# Antibody Fv mutations against a bacterial acyltransferase

Target, a bacterial acyltransferase: MPYRNAPISIEDGAWIGAKTTVCPGVTVHRNAILTVGSVATKDMEENGIYQGNPAVKIRERIIKGIQ

Starting Fv, numbered sequentially along each chain: VH: EVQLVESGGGVVQPGGSLRLSCVASGFTLSDHNSNWVRQAPGKGLEWVAFVLSKTNSKYYAESVRGRFTISRDDSKNTVFLQMDSLRPEDTAIYYCAKNGVDPSTGDILFYFEHWGQGTLVTVSS VL: QSALTQPASVSGSPGQSITISCTGTTSDIGFLDFVSWYQQHPGKAPKAIIFDADKRPSGISNRFSGSKFGNTASLTISGLQAEDEADYYCAAWDIDTNTLFGGGTKVTVL

All structures and binding outcomes here are computer predictions, not measurements.

## VL N98L

Problem: State whether VL N98L is predicted to be favourable or unfavourable for binding.

Solution: Favourable. In CDR-L3, N98 only grazes target V36 and Q51, whereas leucine packs against V36, probably a better match for that nonpolar side chain. Elsewhere, gains include a hydrogen bond from VH D107 to the target E60 backbone, and losses include the salt bridge from VH E62 to target K19. This mutant becomes the incumbent, the best design so far.

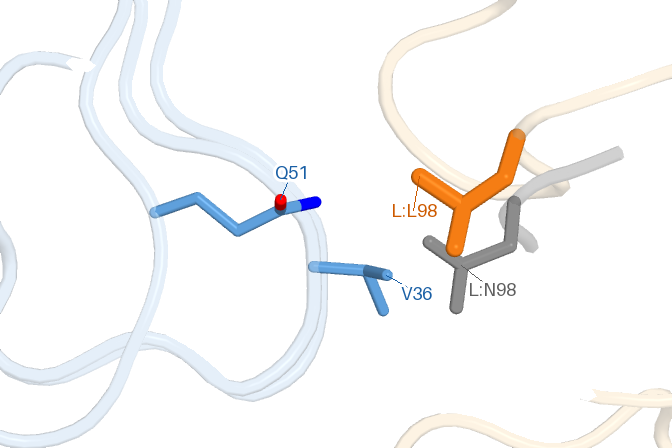
VL N98L beside target V36 and Q51, with the old side chain gray, the new one orange and target residues blue. Dashes in these pictures mark polar contacts in a single prediction; a bond that most other predictions lack is treated as absent in the text.

## VL L98G

Problem: Is VL L98G expected to keep, gain or lose binding?

Solution: It is likely to lose binding. Glycine removes the side chain resting on target V36, and no reliable pose emerges, suggesting that this packing matters. L98 stays.

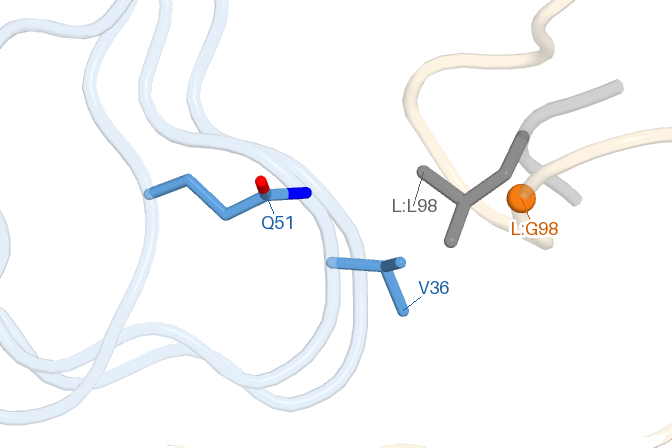
VL L98G near target V36 and Q51.

## VH T55V and S57T

Problem: What happens to predicted affinity with VH T55V and S57T?

Solution: It holds about steady. In CDR-H2, valine touches target V56 as threonine did. T57 keeps serine's contact with target G52 and hydrogen-bonds to the target N53 backbone. Both conservative mutations seem tolerated, but neither is carried forward.

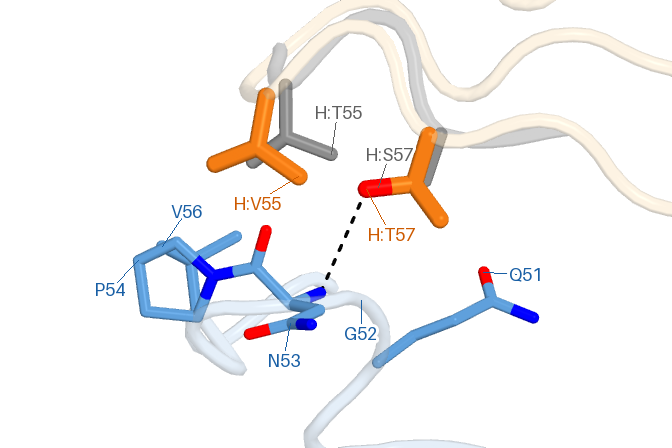
VH T55V and S57T near target G52, N53 and V56.

## VH Y59S and VL W93I

Problem: Do VH Y59S and VL W93I hurt predicted binding?

Solution: Yes, badly. VH Y59 lies against target Q51 and hydrogen-bonds to the target G52 backbone, while VL W93 covers target T35 and I49. The mutant has no convincing placement, plausibly because smaller side chains cannot replace those broad rings. Either mutation could be responsible, and both are dropped.

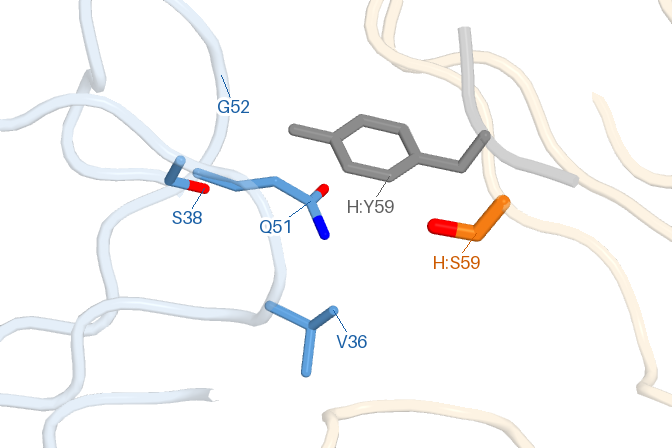
VH Y59S near target S38, Q51 and G52.

## VH S57A and I108P

Problem: Would the binder be expected to bind better or worse after VH S57A and I108P?

Solution: Far worse. S57 contacts target G52, and I108 in CDR-H3 forms a backbone-to-backbone hydrogen bond with target I58. Proline lacks an amide hydrogen and restricts the loop, so it may disrupt that pairing, though alanine could contribute too. The pose becomes uncertain, and the incumbent stands.

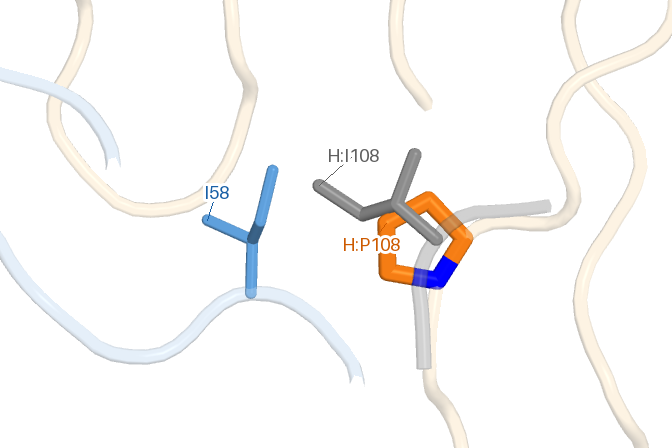
VH I108P beside target I58.

## VH D107S, VH I108P and VL D52N

Problem: Say whether VH D107S and I108P with VL D52N raise predicted binding.

Solution: They don't; they lower it sharply. In the incumbent, VH D107 contacts target R59 and the E60 backbone, VH I108 pairs with target I58, and VL D52 forms a salt bridge with target R59. Removing acids near that arginine while adding proline probably undermines the whole patch. The mutant docks unreliably and is discarded.

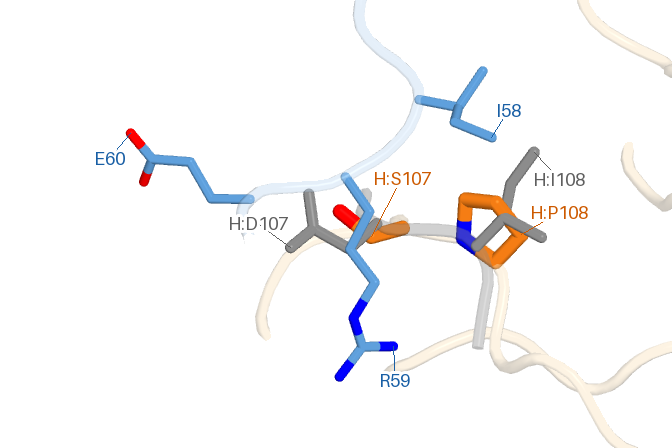
VH D107S and I108P near target I58, R59 and E60.

## VL F31Y, D33R and D96L

Problem: Are VL F31Y, D33R and D96L predicted to be favourable or unfavourable?

Solution: Unfavourable. Y31 keeps phenylalanine's contact with target R61, adds a hydrogen bond to it and reaches target W15. However, D33 brushed target K64, while R33, now of like charge, finds no stable partner. L96 trades a hydrogen bond to the target A18 backbone for packing on target G17, which VL I95 stops touching. The losses apparently outweigh the gains, and nothing is kept.

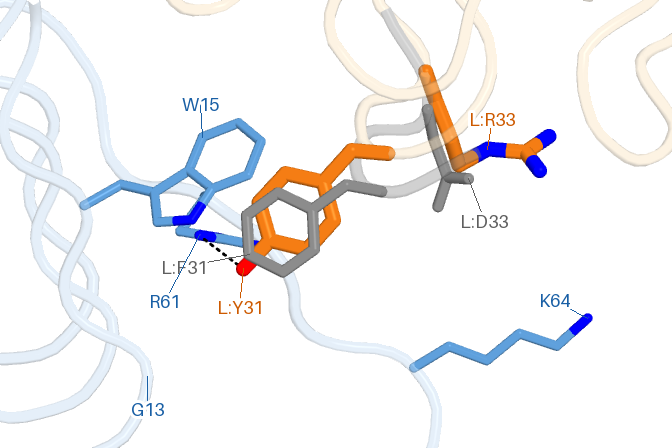
VL F31Y and D33R near target W15, R61 and K64.

## VH L109E and VL L98F

Problem: Is the mutant with VH L109E and VL L98F expected to keep, gain or lose binding?

Solution: It is likely to lose binding. VH E109 turns a glancing contact with target R59 into a salt bridge, and VL F98 still meets target V36, but VL I95 loses target G17. The bulkier ring may displace CDR-L3, although the contacts do not settle the cause. The incumbent remains.

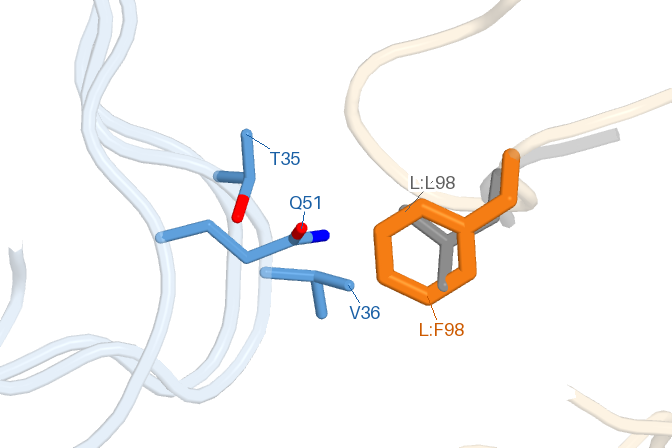
VL L98F near target T35, V36 and Q51.

## VH I108Q and VL D52Y

Problem: What happens to predicted affinity with VH I108Q and VL D52Y?

Solution: It falls steeply, and no dependable pose is found. Glutamine could in principle keep the backbone bond to target I58, but it is a polar neighbour for isoleucine. Tyrosine cannot reproduce the salt bridge from VL D52 to target R59. Either could explain the fall, and neither is retained.

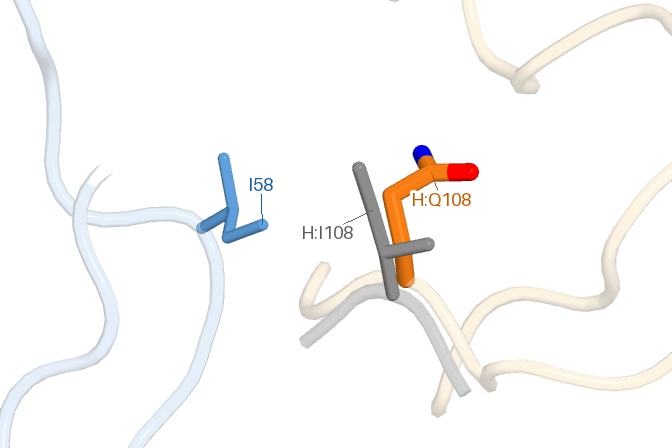
VH I108Q beside target I58.

## VH F50D, VL F31Y and VL L32Q

Problem: Does VH F50D with VL F31Y and L32Q hurt predicted binding?

Solution: Yes, it does. VH F50 packs against target Q51, and aspartate gives up that contact. VL Y31 shifts from target R61 to W15 and I33, while VL Q32 leaves target I33 for R61 and a hydrogen bond to the I62 backbone. VL F34 and D52 also reach target I62. These additions may not make up for the lost ring, and the mutant is set aside.

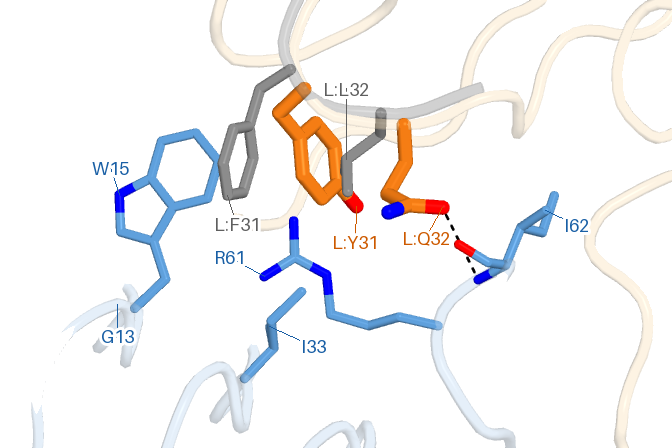
VL F31Y and L32Q near target W15, I33, R61 and I62.

## VH F110H and VL D52E

Problem: Should the binder bind better or worse after VH F110H and VL D52E?

Solution: Much worse, by prediction, with no trustworthy pose. VH F110 nestles against target I49, I58 and R59, a largely nonpolar surface that probably suits histidine less. VL E52 retains its charge, but its extra length may misalign the salt bridge to target R59. Their effects cannot be separated, and both are dropped.

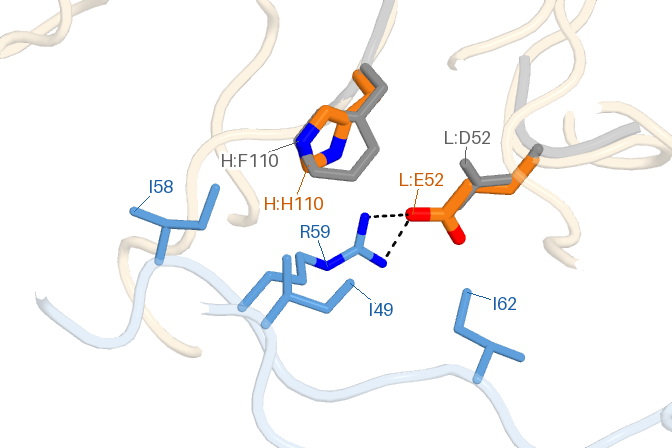
VH F110H and VL D52E near target I49, I58 and R59.

## VH F50S and Y59W

Problem: Say whether VH F50S and Y59W raise predicted binding.

Solution: They don't; they lower it. W59 spreads over target V36, G37, Q51 and G52, without tyrosine's hydrogen bond to G52. S50 loses the contact with target Q51. Both mutants lacking F50 fare worse, which hints that its ring matters, though neither isolates it. The incumbent holds.

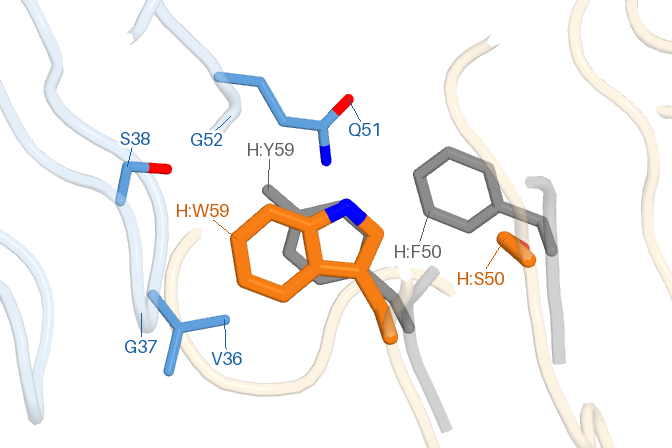
VH F50S and Y59W near target V36, G37, Q51 and G52.

## VH S57A

Problem: State whether VH S57A alone is predicted to be favourable or unfavourable.

Solution: Unfavourable. Serine sits against target G52, whereas alanine only skims G52 and N53, and VH D107 loses its bond to the target E60 backbone. Since threonine was tolerated, a hydroxyl probably helps seat this loop. The drop is smaller than with I108P added, implicating the proline in that larger loss. S57 stays.

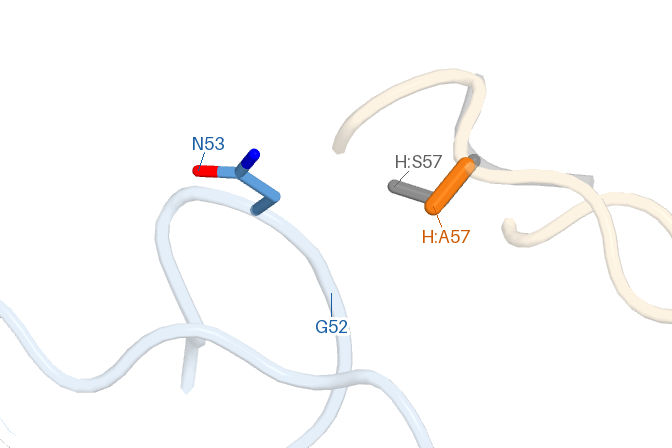
VH S57A near target G52 and N53.

## VH D107I, VH L109W and VL D96L

Problem: Is VH D107I and L109W with VL D96L expected to keep, gain or lose binding?

Solution: It is likely to lose a great deal, and its placement is unresolved. VH D107 and VL D96 hydrogen-bond to the target backbone at E60 and A18 respectively, which nonpolar side chains cannot do. Tryptophan may also crowd target R59, which VH L109 scarcely meets. None is carried forward.

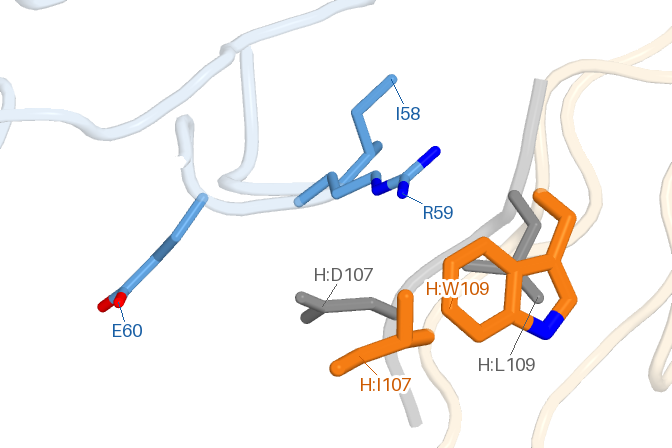
VH D107I and L109W near target I58, R59 and E60.

## VL F34Y and D96N

Problem: What happens to predicted affinity with VL F34Y and D96N?

Solution: It rises. Y34 packs against target I49 and R59 just as phenylalanine did, and N96 preserves the hydrogen bond to the target A18 backbone, so that bond needs no charge. The unchanged contacts do not explain the gain. This mutant becomes the incumbent.

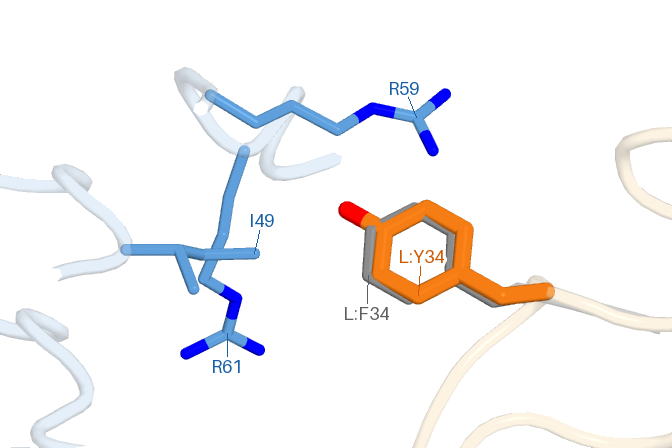
VL F34Y near target I49, R59 and R61.

## VH T55G, VH Y59F and VL I95L

Problem: Do VH T55G and Y59F with VL I95L hurt predicted binding?

Solution: No, they help. VH F59 gives up the hydrogen bond to target G52 but packs on Q51 and G52. VL L95 keeps isoleucine's contacts with target W15, G17 and I33, and its backbone bond to target V36. VH G55 and its neighbour K54 both let go of target V56. A subtly better fit is possible, but no single mutation can be credited. All three enter the new incumbent.

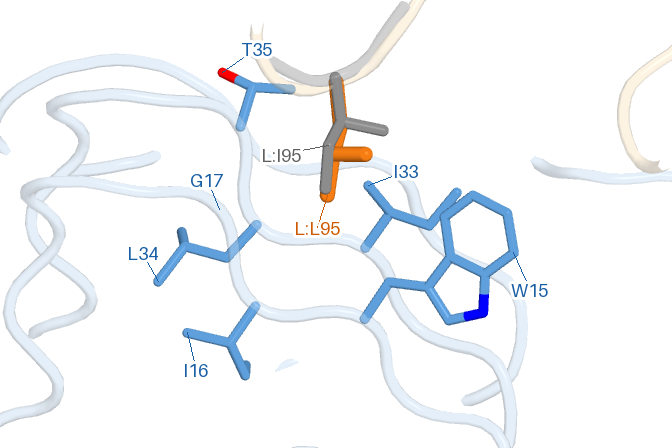
VL I95L near target W15, G17 and I33.

## VH L52A

Problem: Would the binder be expected to bind better or worse after VH L52A?

Solution: Far worse. Leucine spans target Q51 and I58, whereas alanine hardly reaches Q51, and VH F59 also loses target G52. L52 therefore seems to fill an important space and support neighbouring packing. It stays.

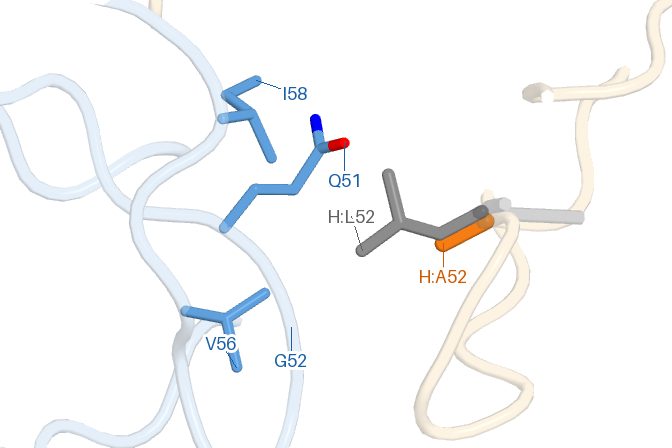
VH L52A near target Q51, G52 and I58.

## VL S27N

Problem: Say whether VL S27N raises predicted binding.

Solution: It doesn't; binding is about flat. S27 in CDR-L1 touches target W15, and asparagine makes no lasting contact, suggesting that this touch contributes little. The incumbent is kept.

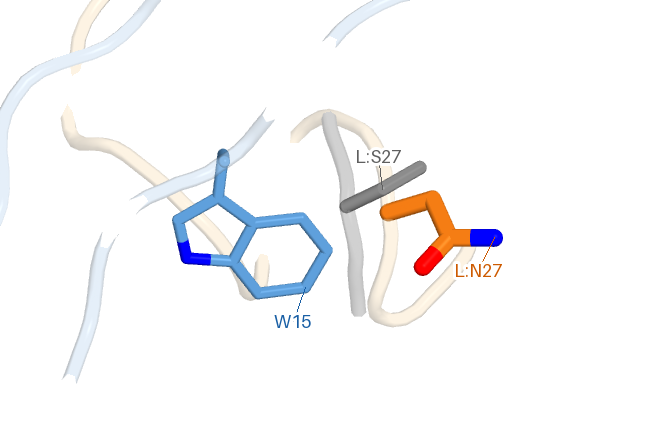
VL S27N beside target W15.

## The resulting design

The best design overall carries VH T55G and Y59F with VL F34Y, I95L, D96N and N98L. It is predicted to bind far better than the start, with moderate confidence in the modelled interface.

Its sequence: VH: EVQLVESGGGVVQPGGSLRLSCVASGFTLSDHNSNWVRQAPGKGLEWVAFVLSKGNSKFYAESVRGRFTISRDDSKNTVFLQMDSLRPEDTAIYYCAKNGVDPSTGDILFYFEHWGQGTLVTVSS VL: QSALTQPASVSGSPGQSITISCTGTTSDIGFLDYVSWYQQHPGKAPKAIIFDADKRPSGISNRFSGSKFGNTASLTISGLQAEDEADYYCAAWDLNTLTLFGGGTKVTVL

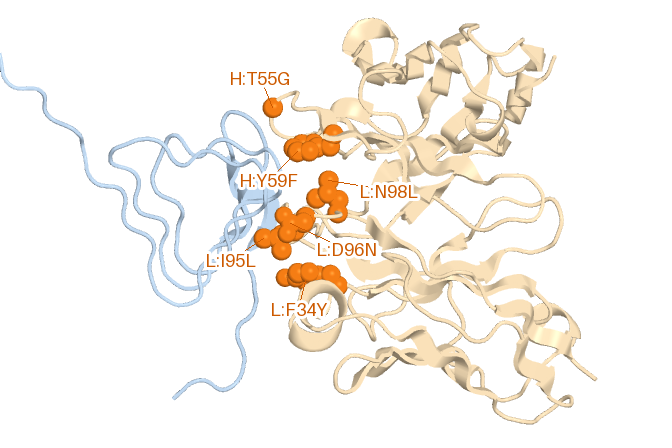
The final complex, with the target pale blue, the binder pale orange and side chains that differ from the start as orange spheres.

## What this target wants

The predictions favour nonpolar packing on the target's strands, supported by hydrogen bonds to its backbone. Single mutations give the clearest evidence: leucine at VH 52 against target Q51 and I58, leucine at VL 98 against target V36, and a small hydroxyl-bearing residue at VH 57 beside target G52 and N53.

Combined mutations suggest keeping aromatic rings at VH 50 and 59 over target Q51, and at VH 110, VL 34 and VL 93 around target I49. They also favour VH D107 and VL D52 near target R59, VH I108 paired with target I58, a branched nonpolar residue at VL 95 near target W15, and a hydrogen-bonding side chain at VL 96 for target A18. VH 55 and VL 27 appear tolerant.

The predictions argue against shrinking the packing residues, placing proline at VH 108, or replacing hydrogen-bonding side chains at VH 107 and VL 96 with nonpolar ones. An added salt bridge or hydrogen bond does not by itself ensure better predicted binding.